Side-chain edits in a minibinder against leucyl/phenylalanyl-tRNA--protein transferase

The target was bacterial leucyl/phenylalanyl-tRNA--protein transferase.

Target sequence: MAVYMLNEDIVFPAPELADEDGLLAVGGDLSIERLILAYVNGIFPWYGEDDDILWWCPKKRFIIKPEKIKISKSMKKILRNGGFQVKFDEDFSAVISNCKELREDKEGTWINNDMKEAYINLFDHGFASSVETYKDGELVGGLYGVKIGKCFFGESMFSKVSNASKVALITLAKRLEEEGFQFIDCQMYTSHLESMGGEFVEWNTFKEMIKKGIGDSE

Starting binder sequence: MTRKEKALELAERISGSLADNALKIQAYIKAAEKGKDTVPPATDGPSFQPSSVSKEEHLENLADNMEATVEILQKLIDVLEGKDNDDDDQ

Co-folded model of the target and the binder:
Amino acid sequence: MAVYMLNEDIVFPAPELADEDGLLAVGGDLSIERLILAYVNGIFPWYGEDDDILWWCPKKRFIIKPEKIKISKSMKKILRNGGFQVKFDEDFSAVISNCKELREDKEGTWINNDMKEAYINLFDHGFASSVETYKDGELVGGLYGVKIGKCFFGESMFSKVSNASKVALITLAKRLEEEGFQFIDCQMYTSHLESMGGEFVEWNTFKEMIKKGIGDSE
Amino acid sequence: MTRKEKALELAERISGSLADNALKIQAYIKAAEKGKDTVPPATDGPSFQPSSVSKEEHLENLADNMEATVEILQKLIDVLEGKDNDDDDQ
């Protein structure tokens, strides 16, 4: 029942102690060490601009297994004829900035400046990755996430023209399948992600997938 | 799992998918009423989805989600008619 209050020590309560909504802890910081500890334990931060840091671990996790990405008939045509060019890790800062800016048009954003700086820092240290979708030389969509071992934890995506973020996600899934990744973590359910091949996994199964992905990174 | 349990599970998935599609329709209507060219997510939350999409893409996503719902319905029909070979032996 009581939410755990973090301090400067880099520790989390057991993920199973999260409440029915998935809230596990409050406070702490966004240091590289704490973020890595969080993600390898299935924990992620999500909070509003003026709030304390909130840490989440949902009882059921929503993921896409890379080999199970669904590509609709319309998307197959777009991938073939849409004129999109996809790159990886080309401009992480631009991708996260676009995700933040588009969210700010909806007032109050969960991607605040502190989180943006922290995730750029993760990228600079090799623990995050971005996918960029270009059309006619312009960045028109993309996504970013935390990448540790053979685990990809999706954070956010943006699309300035139709389907640009779907192009990025499908291209990511194909590359991650080739590289033997365990999952693309989607955190919580949406029908959008289900239509692209998302599925629920039980907590214990997700824990074992993380363990396998971290151990298989060599 | 019994045929009945499988059918109830599929029915719950259908009901959830239809509820989500209704929220997507509401989000589209709200964006259109405000004269916006993009549609935000139907629900706000920690999820790996676009922060917003074009009106055109939103409608394409709705169509894709409805197609997926029809596929689940077909599975339910197969279970009710006894055509699901994986569980016909129960």

All structures and outcomes described here were predicted by computation rather than measured.

When P46F and S51M were introduced into the binder's loop, predicted binding held steady. Both added hydrophobic bulk, but neither the starting binder nor this variant could be placed reliably on the target. The starting sequence remained the working design.

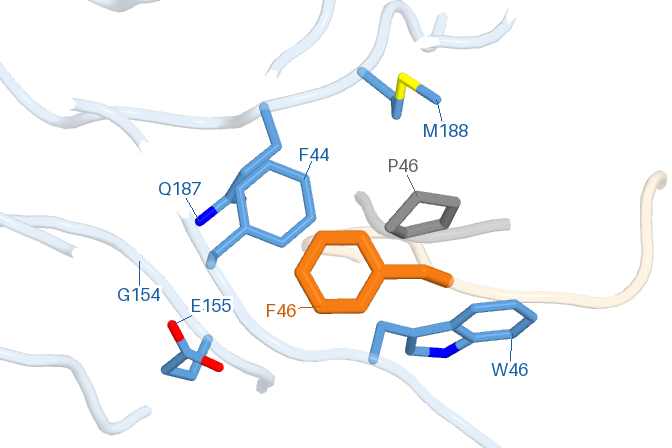
P46F near target Phe44, Trp46 and Met188, with the old side chain gray, the new one orange and target residues blue. Each close-up shows one of several predicted models, with close polar atoms joined by dashes; the description keeps to bonds found in a majority of the models.

The variant carrying R13E and D20T was predicted to bind more loosely than the working design. These edits reversed one charge and removed another in the first helix. With the binding position uncertain, no contact could explain the loss, and both were dropped.

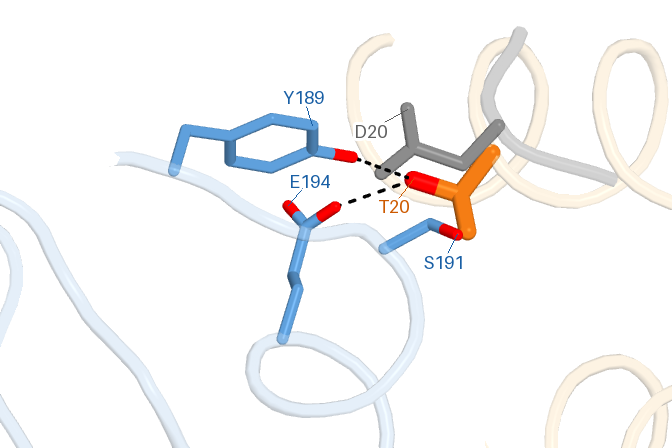
D20T near target Tyr189, Ser191 and Glu194, with the old binder overlaid on the new pose.

For G45M with S47V, the model indicated impaired binding. Larger hydrophobic residues may have restricted the loop, but there was no dependable complex to support that inference. Neither edit was kept.

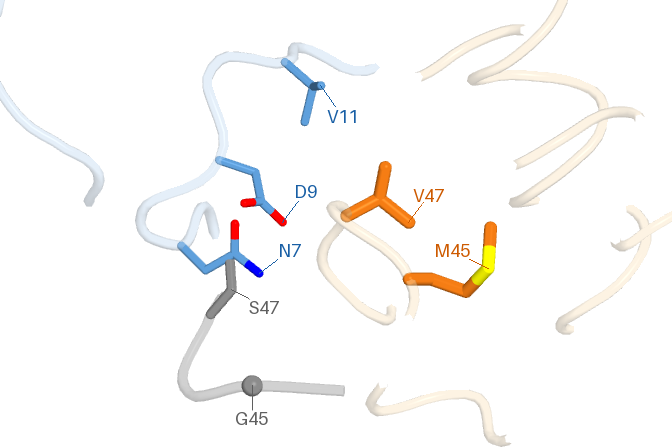
S47V and G45M with target Asn7, Asp9 and Val11, the old binder overlaid on the new pose.

G45V alone was predicted to weaken binding and was also discarded. Branched valine allows fewer backbone conformations than glycine, which may have mattered in this loop, although the binder's placement remained unresolved.

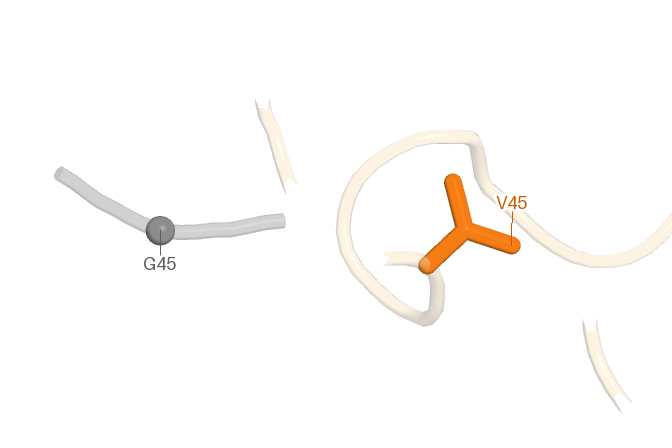
G45V, with the old binder overlaid on the new pose and no target residue close enough to draw.

Introducing F48I in the loop and E57R in the second helix loosened predicted binding. One removed an aromatic ring and the other reversed a charge. Their effects could not be separated or traced to reliable contacts, and the working design stood.

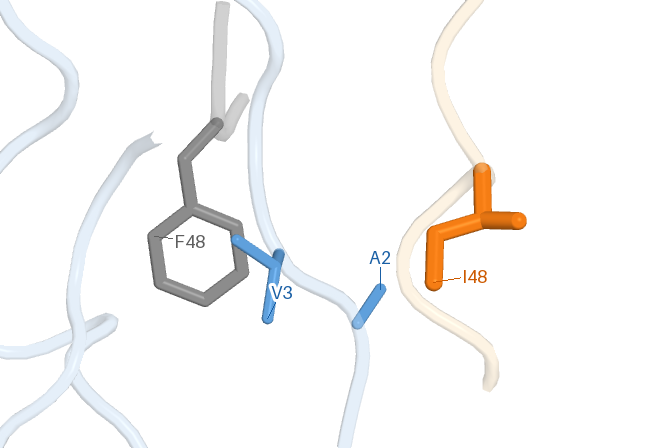
F48I near target Ala2 and Val3, with the old binder overlaid on the new pose.

The variant with G16Y and S47G was predicted to bind far more tightly and became the working design. The binder now had a well-defined position. Tyr16, in the first helix, lay against target Lys60, Tyr189 and Phe200, while Gly47, in the loop, only grazed target Glu155, Cys186 and Gln187. The tyrosine ring plausibly supplied a broad packing surface, and glycine may have let the loop settle, but neither edit was tested alone.

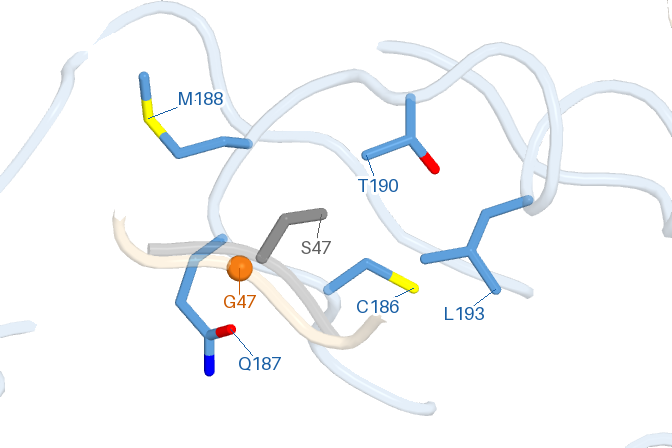
S47G beside target Cys186, Gln187 and Met188.

For N65A, in the second helix, the model indicated improved binding. Asn65 had hydrogen-bonded to target Ser191 and Ser195. Alanine gave up those bonds but still rested against Ser191, and binder Asn61 gained contact with target His192. A smaller side chain may have let the helices fit together better, and hydrogen bonds do not always repay the cost of stripping water from polar groups. The edit was carried forward.

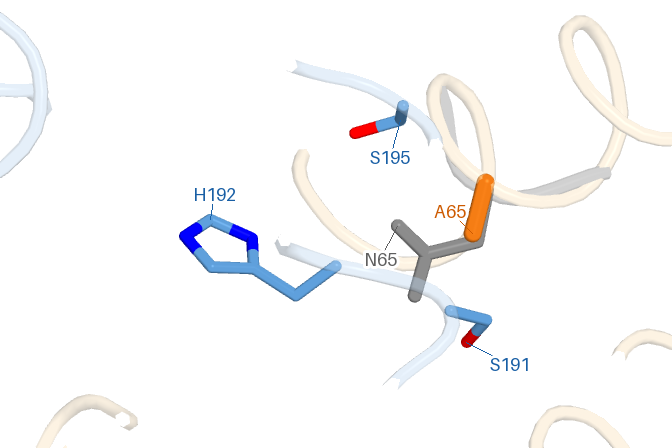
N65A facing target Ser191, His192 and Ser195.

E9K was predicted to leave binding essentially unchanged. Glu9, in the first helix, had no persistent target contact, and Lys9 only brushed target Glu202. The opposite charges apparently met too loosely to matter, and the edit was not kept.

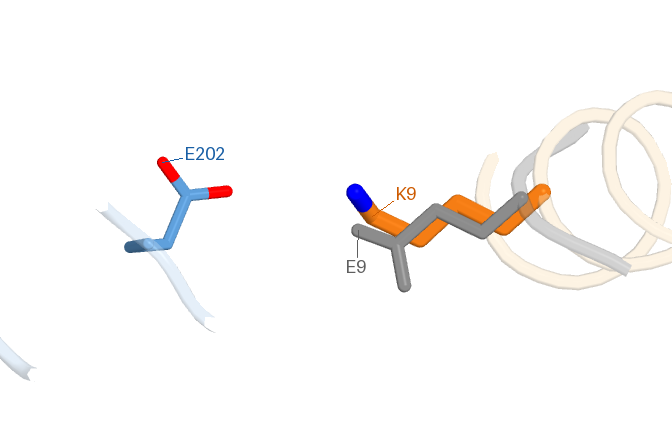
E9K near target Glu202.

With K24N and A68N introduced, predicted binding tightened. In the first helix, Asn24 lost the hydrogen bond that lysine had made to target Ser191. In the second, Asn68 preserved alanine's contact with target Ser195 and added a hydrogen bond to target Lys70. Elsewhere, binder Phe48 parted from target Leu193, binder Pro50 from target His192, and binder Asp64 from its salt bridge with target Lys166. The new bond may have helped, but the contacts did not fully explain the net gain. Both edits entered the working design.

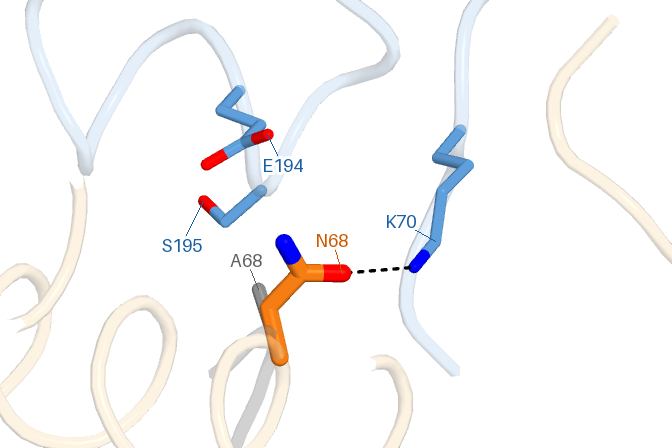
A68N beside target Lys70, Glu194 and Ser195.

The variant with R13S and G45S was predicted to be on par with the working design and was set aside. Ser13 lost arginine's salt bridge to target Glu194, while Ser45, like glycine, only skimmed target Trp46. The salt bridge therefore seemed dispensable, unless the loop edit offset its loss.

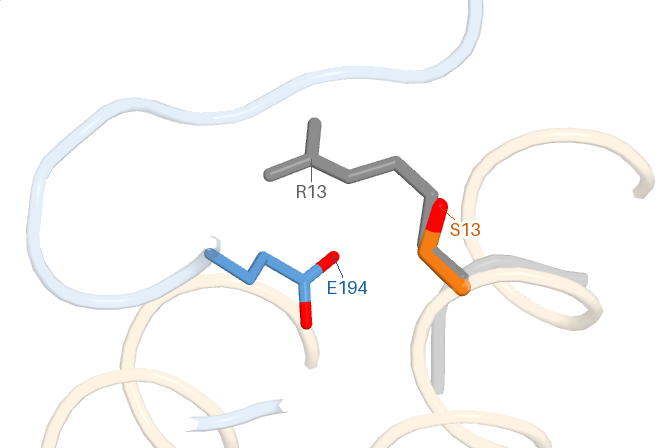
R13S near target Glu194.

For S51P with A65I, the model indicated unaltered binding. Binder Ser51 had touched target Leu102 and Arg103 and hydrogen-bonded to the backbones of target Cys99 and Met157. Proline, lacking both a hydroxyl and an amide hydrogen, instead lay against target Met157, Phe158, Ser159 and Ser165. Binder Ile65 reached target His192 as well as Ser191. Among other shifts, binder Glu57 gained a salt bridge to target Lys166, while binder Phe48 lost contact with target Leu169 and Ile184. Gains and losses may have cancelled, and neither edit was retained.

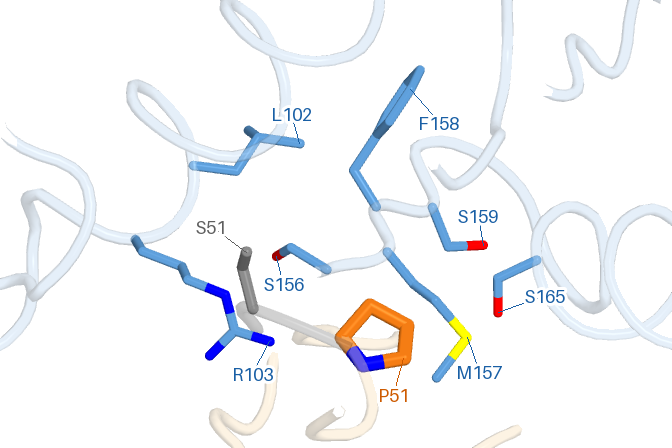
S51P among target Leu102, Arg103, Met157, Phe158 and Ser159.

A65R and I72M together were predicted to weaken binding greatly and were rejected. In the second helix, Arg65 pressed against target Ser191 and His192, and Met72 met target Glu194 more fully than isoleucine had. Binder Pro50 and Asp64 regained their earlier contacts, but binder Ser51 lost its bond to target Cys99. A long, charged arginine may have fitted poorly where alanine and isoleucine were accommodated, although methionine could have shared the blame.

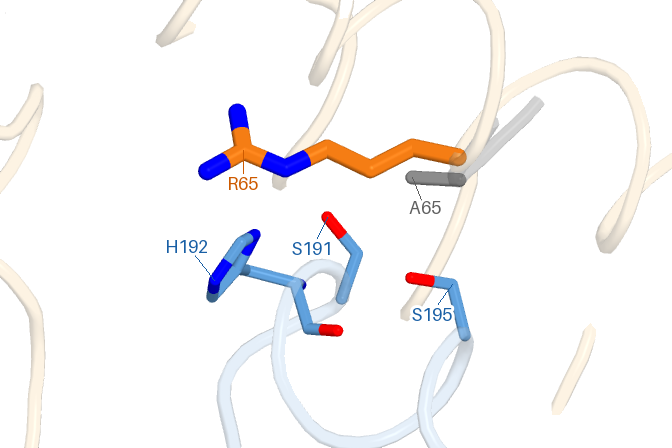
A65R facing target Ser191, His192 and Ser195.

Introducing F48S and N61T gave looser predicted binding. Binder Phe48 had filled a target pocket whose lining included Leu143, Met157, Leu169, Ile184 and Cys186, with backbone hydrogen bonds to target Cys186 and Gln187. Serine made only a backbone bond to target Glu155, and new contacts from binder Thr43, Asp44 and Pro46 evidently did not compensate. Binder Thr61 preserved asparagine's hydrogen bond to target Lys166 and contact with target His192, so the missing ring was the likelier cause. Both edits were dropped.

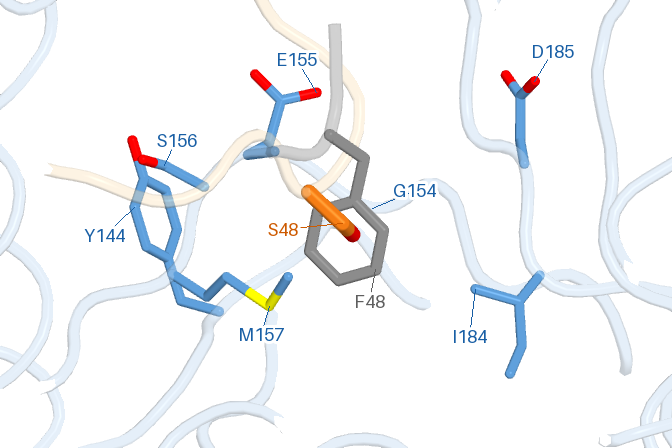
F48S among target Gly154, Glu155, Met157 and Ile184.

The variant with K34R and S51H was expected to bind about as well as the working design, which was retained. Position 34, in the first helix, made no lasting target contact with either side chain. His51 kept the backbone bond to target Met157 and contact with Arg103, while exchanging target Cys99 and Leu102 for a hydrogen bond to Ser156 and contact with Trp110. This loop position seemed able to use alternative partners.

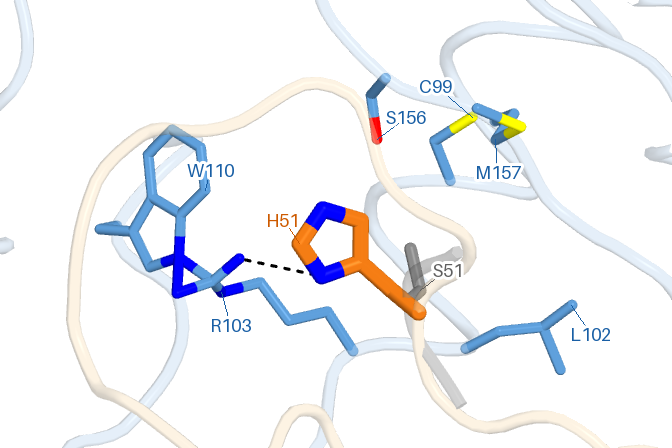
S51H among target Cys99, Arg103, Trp110, Ser156 and Met157.

For Q49F with N61S, the model indicated much the same binding. Like glutamine, Phe49 in the loop only grazed target Ser156, Met157 and Thr190, adding a slight touch on Arg103, so its ring apparently found no pocket. Binder Ser61 maintained the interactions with target Lys166 and His192. Neither edit was adopted.

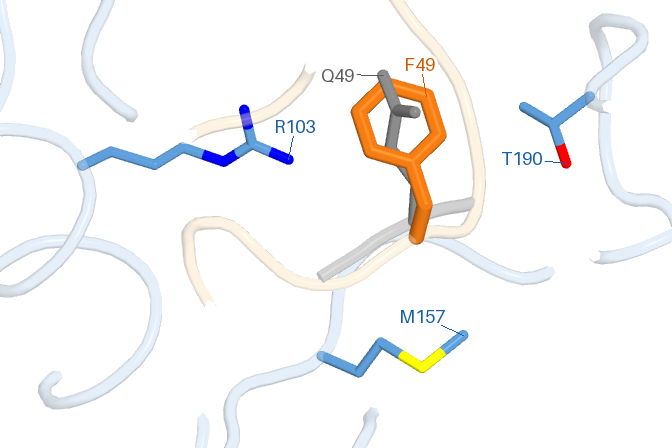
Q49F near target Arg103, Met157 and Thr190.

The loop edits T38D and S52I were predicted to leave binding unchanged and were not kept. Position 38 had no stable target partner before or after. Ile52 settled against target Leu102, which serine had scarcely reached, but this hydrophobic contact brought no evident benefit.

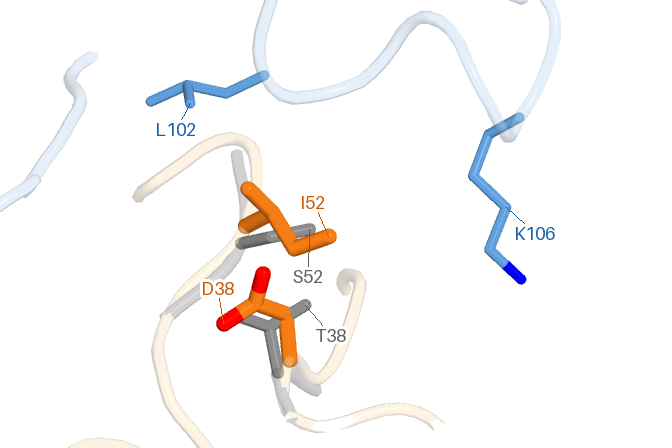
S52I and T38D, with target Leu102 and Lys106.

When K34A was introduced, predicted binding held steady. Neither lysine nor alanine engaged the target consistently, in keeping with the earlier arginine variant, and the working design stayed as it was.

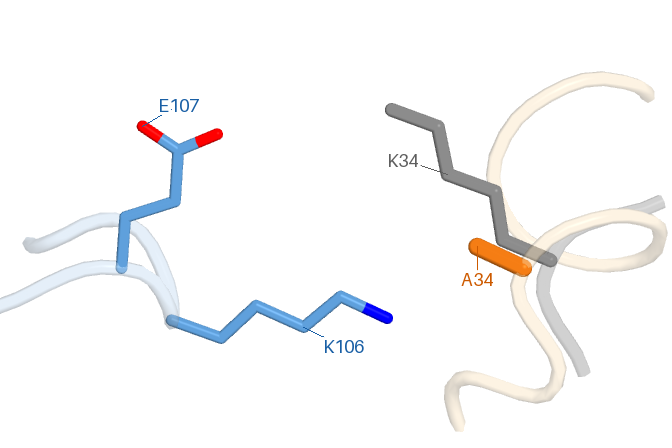
K34A, with target Lys106 and Glu107.

The best design overall carried G16Y, K24N, S47G, N65A and A68N, and its predicted binding was far better than that of the starting binder.

Final binder sequence: MTRKEKALELAERISYSLADNALNIQAYIKAAEKGKDTVPPATDGPGFQPSSVSKEEHLENLADAMENTVEILQKLIDVLEGKDNDDDDQ

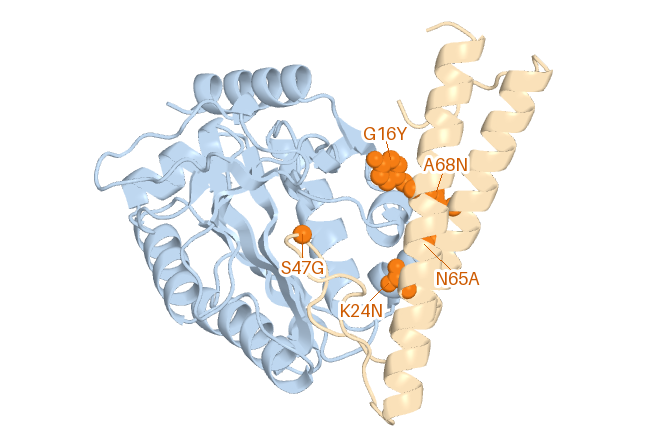
The final complex, with the target pale blue, the binder pale orange and side chains that differ from the start as orange spheres.

The predictions favored a binder with aromatic anchors: Phe48 in the hydrophobic pocket around target Met157 and Ile184, and Tyr16 against target Lys60, Tyr189 and Phe200. In the loop, they favored glycine at 47, tested only together with Tyr16, while Pro46 rested against target Phe44, Trp46 and Met188. Along the target helix spanning Ser191 to Ser195, they favored a small nonpolar residue at binder position 65 and, alongside Asn24, an asparagine at 68 that reached target Lys70.

Polar residues completed the modelled interface. Binder Asp20 and Asn21 hydrogen-bonded to target Ser191, and a small polar residue at 61 to target Lys166. Binder Glu12, Arg13 and Glu71 paired with target Lys60, Glu194 and Lys70, respectively. Binder positions 9, 13, 34, 38, 49, 51 and 52 tolerated substitutions without predicted gain. The predictions disfavored valine at 45 and, on the less direct evidence of paired edits, losing the ring at 48, hydrophobic bulk at 45 and 47, R13E with D20T, and especially arginine at 65 with methionine at 72.